Nanobody design against an HMA domain-containing protein

The nanobody covers a patch formed by two helices and the neighbouring loops of an HMA domain-containing protein from the Parcubacteria group. The helices offer a largely nonpolar surface with a few polar and charged side chains, while the loops expose backbone for hydrogen bonding.

Target sequence: MAIIKKKYNVEGMHCGACATGIQMYLSNTDGVKNVSVDYNSKKAEVEYDDAKISDEGIAKAVSELGYTIKPE

Starting nanobody: QVQLQESGGGLVQAGGSLRLSCAASGFTSSIHFDGWYRQAPGKEREFVAWIILSHLTLYADSVKGRFTISRDNAKNTVYLQMNSLKPEDTAVYYCARLEFLRGSAYQYWGQGTQVTVSS

Modelled complex:
Amino acid sequence: MAIIKKKYNVEGMHCGACATGIQMYLSNTDGVKNVSVDYNSKKAEVEYDDAKISDEGIAKAVSELGYTIKPE
Amino acid sequence: QVQLQESGGGLVQAGGSLRLSCAASGFTSSIHFDGWYRQAPGKEREFVAWIILSHLTLYADSVKGRFTISRDNAKNTVYLQMNSLKPEDTAVYYCARLEFLRGSAYQYWGQGTQVTVSS
Repeated sequence: MAIIKKKYNVEGMHCGACATGIQMYLSNTDGVKNVSVDYNSKKAEVEYDDAKISDEGIAKAVSELGYTIKPE
Repeated sequence: QVQLQESGGGLVQAGGSLRLSCAASGFTSSIHFDGWYRQAPGKEREFVAWIILSHLTLYADSVKGRFTISRDNAKNTVYLQMNSLKPEDTAVYYCARLEFLRGSAYQYWGQGTQVTVSS
């Protein structure tokens, strides 16, 4: 088990409410400890438990809302 | 025209229960979060509960264990079951929806329903 803090690029956001929605969903996804999503910079920072979720799991969650997230 | 319409508010004694409903109509996206906010006199509107993608639930700390949000997808209706009500829960309760469509997200509000909890 390791707590990972990692930065991501977010693609497909057209408004600030998009960032809020991604942040809400990820914050309530199992294994995610903390998240911030910034619409203006198109960046996200996610702190997560790598025993519970991976980059792939984070990307899947974001894609369910219609957006794309990739590690920096 | 999209619409969120709340119902089920009223006057109830402390310790009692109420169930709020929010019927959604006119929406076209299948990707949405539904929830409830409330506003007491002289206070700002505060978060109560969300149901995210029809299954993942989130609650304000002040209502955890007492309130339950749920959704009937066939009726496009979200519910808030409020148990063990306290005078502090007195507020106008607003249904809210965040709808994701073509790379954008849109916030919608209902008109509100009054909940009054007497001591």

All structures and binding effects described here are computed, and none is measured. Numbering is sequential along each chain and follows no antibody scheme.

At the start, I31 and F33 in the binder's CDR1 touch target L65, while CDR2 covers target M24, Y25 and N28. CDR3 runs past target L65 and Y67 to H14, A17 and C18. Each trial is compared with the parent sequence, meaning the best design so far.

Trial 1. With I52L in CDR2, predicted binding is much stronger. Isoleucine rests on target M24 and Y25, and leucine keeps both while reaching N28. Binder F33 also gains packing against target Y25, and binder H55 a hydrogen bond to it. Moving the branch point away from the backbone probably lets the loop fit better around this tyrosine. L52 is carried forward.

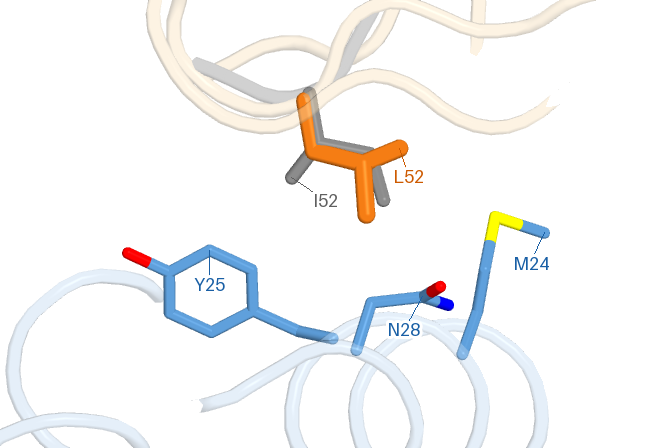
I52L beside target M24, Y25 and N28, with the old side chain gray, the new one orange and target residues blue. Dashes in these pictures mark polar contacts in a single prediction; the description keeps to bonds found in a majority of the models.

Trial 2. R102L and G103Y in CDR3 leave predicted binding essentially unchanged. Position 102 loses its backbone hydrogen bond to target H14, while Y103 keeps its own and adds packing on G12 and H14. Elsewhere CDR2 gains one contact and gives up others. Gains and losses may cancel, and the parent sequence stays.

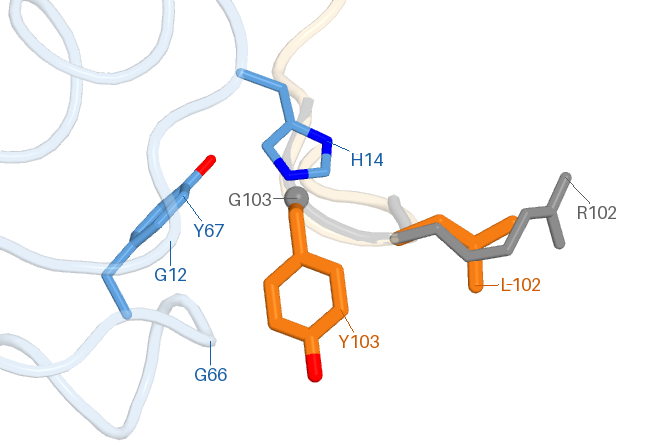
R102L and G103Y with target G12, H14, G66 and Y67.

Trial 3. S54R in CDR2 makes predicted binding much weaker. The serine has no lasting contact with the target, and the variant cannot be placed reliably, so contacts do not explain the loss. The substitution is set aside.

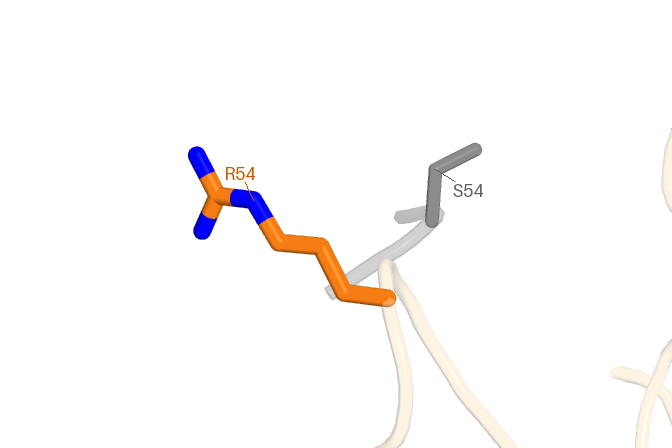
S54R, with no target residue near enough to be drawn.

Trial 4. When F100V and G103H are made together, the modelled interface deteriorates sharply. In the parent sequence, F100 lies against target G21, L65 and Y67, and G103 bonds to target H14, backbone to backbone. The variant has no dependable pose. Valine may be too short to replace the ring, or histidine may crowd the loop, and neither is kept.

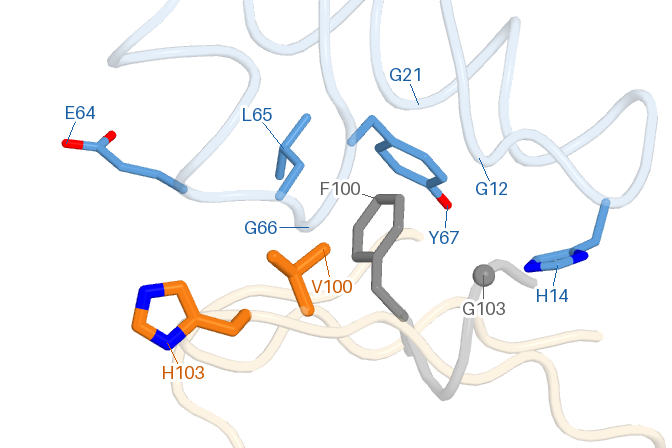
F100V and G103H among target H14, G21, L65 and Y67.

Trial 5. S54R is paired with Q107F, and the modelled interface improves. Neither original residue holds a steady contact. R54 now forms a salt bridge with target E64 and a hydrogen bond to Y25, despite the like charge of nearby K60, and F107 rests on target A17. Binder H55 loses its bond to Y25, and binder L56 leaves N28. Comparison with trial 3 suggests that F107 makes the arginine usable, although Q107F is never tested alone. Both substitutions are carried forward.

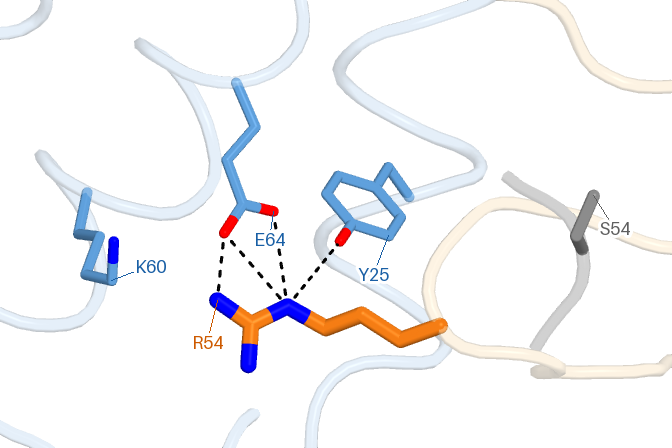
S54R near target Y25, K60 and E64, with the old binder laid onto the new pose.

Trial 6. After R54N, predicted binding is about the same. Asparagine gives up the salt bridge but hydrogen bonds to target Y25 and E64, and it places no positive charge beside K60. The exchange appears even, and R54 stays.

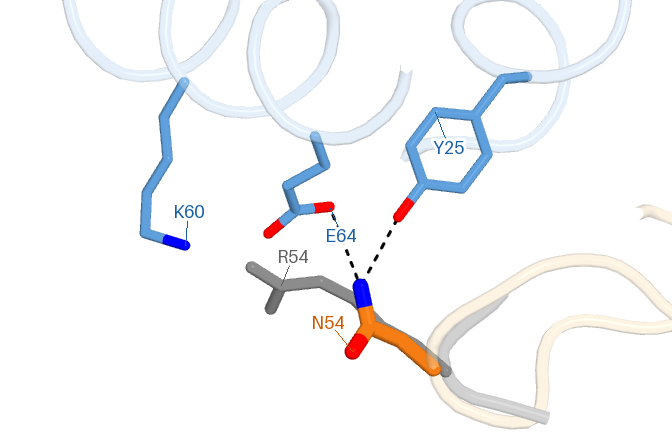
R54N with target Y25, K60 and E64.

Trial 7. L53T in CDR2 greatly reduces predicted binding. Leucine spans target Y25 and L65, whereas threonine touches and hydrogen bonds to Y25 alone. The new bond apparently cannot replace a nonpolar bridge between the helices, so L53 remains.

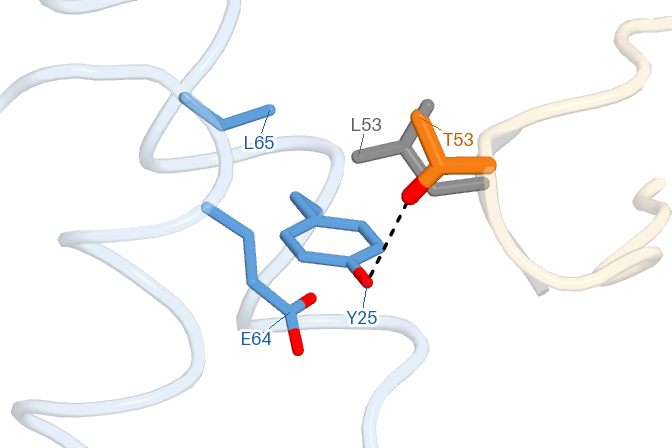
L53T beside target Y25, E64 and L65.

Trial 8. With L56E and F100L, the modelled interaction gets much weaker, and no reliable pose emerges. Glutamate puts a charge where binder L56 lies against target Y25, and leucine removes the ring that covers target G21, L65 and Y67. Either could be responsible, and both are dropped.

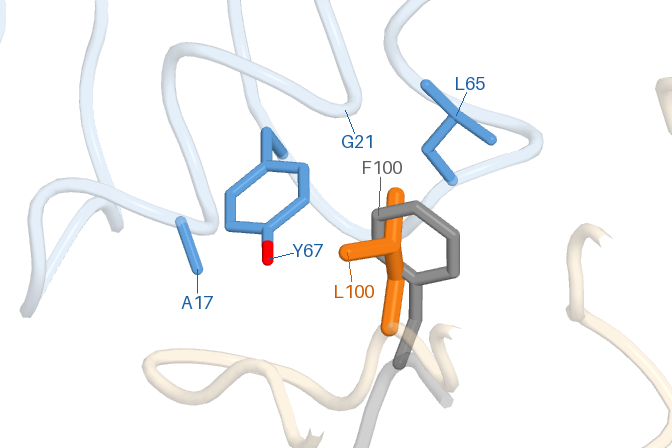
F100L with target A17, G21, L65 and Y67.

Trial 9. S104D and Y106E in CDR3 give improved predicted binding. D104 keeps the backbone hydrogen bond to target Y67 that serine makes, and position 106 has no steady contact before or after. The only gain is packing of binder L53 on target E64, so the contacts explain little. Both substitutions join the parent sequence.

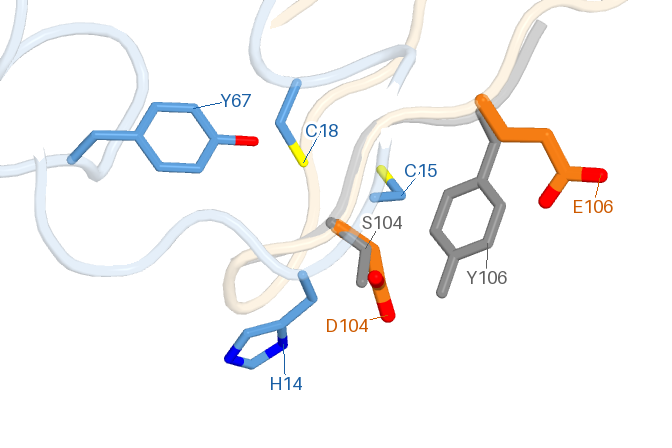
S104D and Y106E near target H14, C15, C18 and Y67.

Trial 10. I31V with R54N leaves the modelled interaction about as strong as before. The smaller valine still reaches target L65, and asparagine again trades the salt bridge for hydrogen bonds to target Y25 and E64. Both seem tolerated, but neither is adopted.

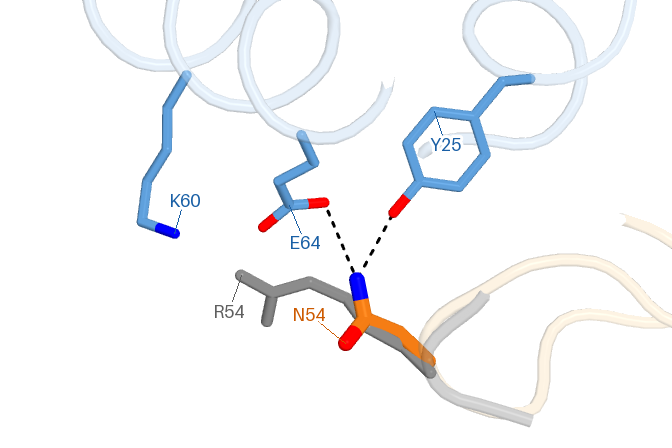
R54N beside target Y25, K60 and E64.

Trial 11. Under G103L and F107L, predicted binding is far weaker, and the variant's placement is uncertain. In the parent sequence, G103 bonds to the backbone of target H14, and F107 now covers both A17 and T20. Since position 103 accepts tyrosine in trial 2, bulk alone is a poor explanation, and the loss of the ring at 107 may contribute. The pair is discarded.

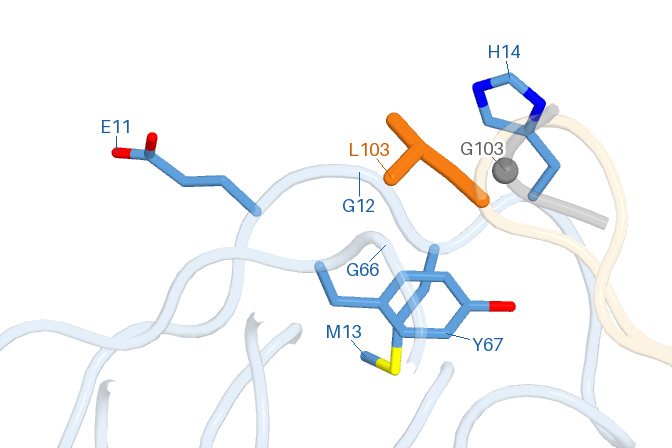
G103L near target G12, H14 and Y67, with the variant laid onto the earlier design's pose.

Trial 12. L58I in CDR2 makes no appreciable difference to predicted binding. Both isomers touch target N28, a contact that seems indifferent to where the side chain branches. L58 stays.

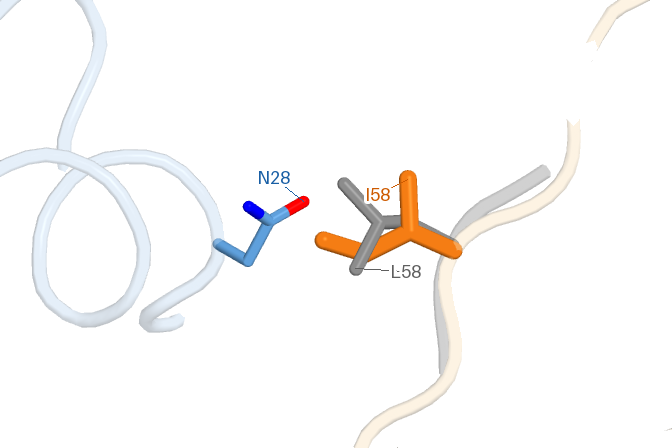
L58I next to target N28.

Trial 13. I31W and G103V make the modelled interface deteriorate greatly. Tryptophan loses the contact with target L65 and only grazes E64, perhaps because it is too large for the site. V103 touches target G12 and H14, but a backbone bond to Y67 replaces the one to H14. Either loss could matter, and the parent sequence is retained.

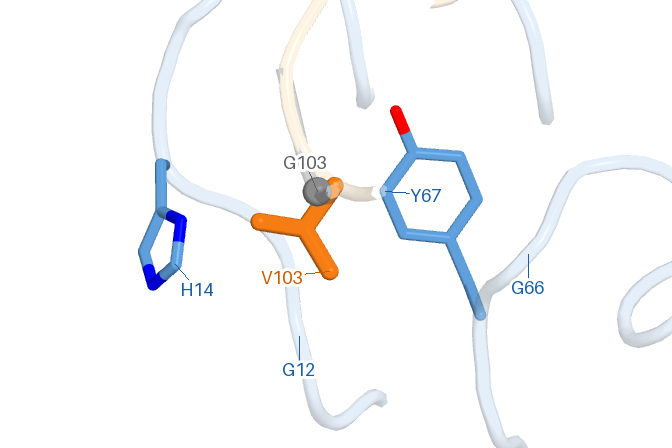
G103V with target G12, H14, G66 and Y67.

Trial 14. Combining F33V with R54Y reduces predicted binding severely and leaves no trustworthy pose. Binder F33 lies across target G21, M24, Y25 and L65, an area valine is unlikely to cover. Tyrosine also cannot form the salt bridge to target E64. The two effects cannot be separated, and neither substitution is kept.

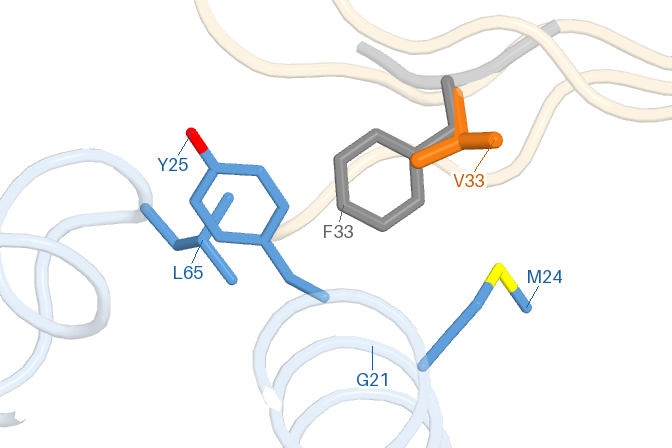
F33V among target G21, M24, Y25 and L65, with the variant laid onto the earlier design's pose.

Trial 15. With L52S alone, the modelled interaction gets far weaker. Leucine contacts target M24, Y25 and N28, while the serine variant finds no convincing position. A small polar group probably leaves this surface unfilled. Together with trial 1, this suggests that position 52 needs nonpolar bulk of a particular shape, and L52 remains.

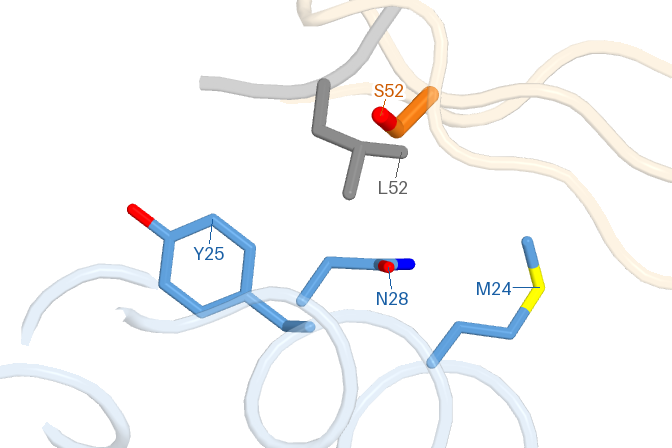
L52S beside target M24, Y25 and N28.

Trial 16. F100M and D104W lead to much weaker predicted binding, with no well-defined complex. Flexible methionine may cover target G21, L65 and Y67 less well than a ring, and tryptophan may disturb the backbone bond from position 104 to target Y67. Both are dropped. Each replacement of F100 fares badly, though always alongside another substitution.

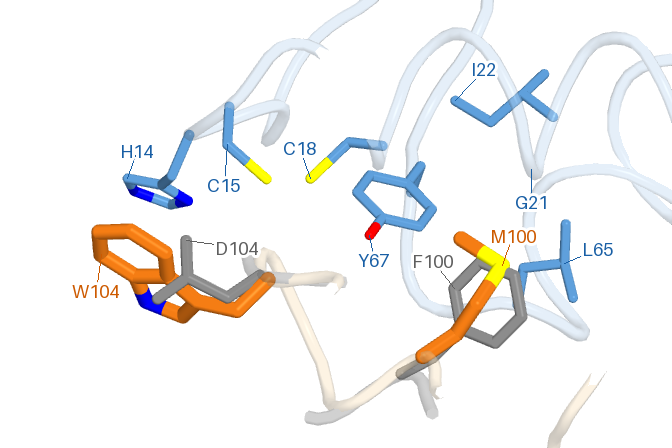
F100M and D104W with target H14, C18, G21, L65 and Y67.

Trial 17. After L53P and R54G, predicted binding is greatly reduced. Proline keeps target Y25 but loses E64 and L65, and glycine removes the salt bridge. Binder F107 also leaves target T20, and an added backbone bond from binder G103 to target H14 does not compensate. CDR2 appears to lose its hold on one helix, and the parent sequence stands.

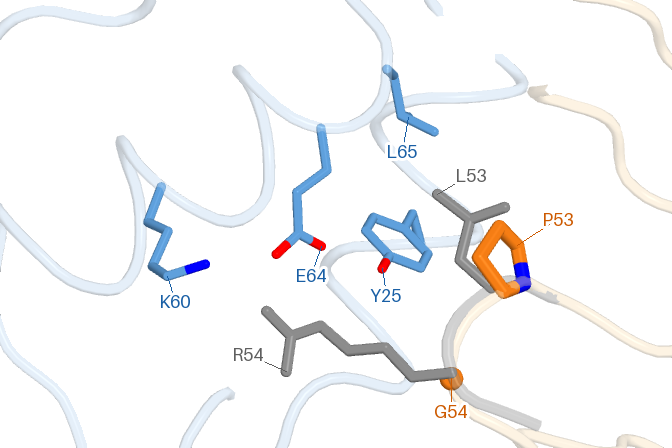
L53P and R54G near target Y25, K60, E64 and L65.

Trial 18. I31T with L53P weakens the modelled interaction. T31 still touches target L65, but P53 again keeps only Y25. Binder D104 loses its bond to target Y67, and F107 its contact with T20. The decline is smaller than in trial 17, possibly because R54 is present. Neither substitution is adopted.

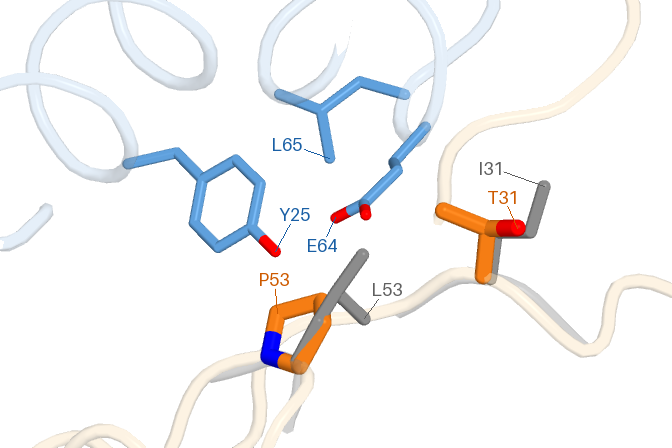
I31T and L53P with target Y25, E64 and L65.

The best design is that of trial 9, which carries I52L, S54R, S104D, Y106E and Q107F. Its interface is modelled with confidence, and its predicted binding is much stronger than that of the starting nanobody.

Final sequence: QVQLQESGGGLVQAGGSLRLSCAASGFTSSIHFDGWYRQAPGKEREFVAWILLRHLTLYADSVKGRFTISRDNAKNTVYLQMNSLKPEDTAVYYCARLEFLRGDAEFYWGQGTQVTVSS

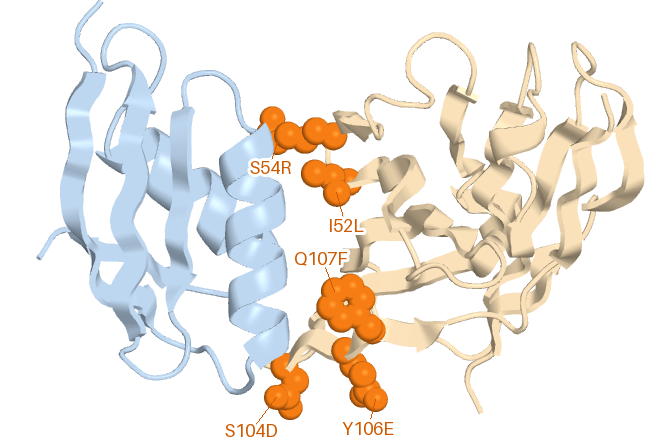
The final complex, with the target pale blue, the binder pale orange and the side chains that differ from the start as orange spheres.

Against this target, the predictions favor a nonpolar cover over G21, M24, Y25 and L65. The clearest evidence is for leucine at binder positions 52 and 53, where single substitutions have large effects. Paired substitutions suggest keeping phenylalanine at 33 and 100, a medium aliphatic residue at 31, and phenylalanine at 107 against target A17 and T20.

Around this core, the predictions favor arginine or asparagine at binder position 54 to meet target E64, with F107 present, and accept leucine or isoleucine at 58. They also favor a CDR3 that keeps its backbone bonds to target H14 and Y67, with glycine sufficient at 103 and the acidic pair at 104 and 106. They disfavor small polar residues at 52 and 53 and, less certainly, proline at 53, tryptophan at 31 and the loss of any of the three interface phenylalanines.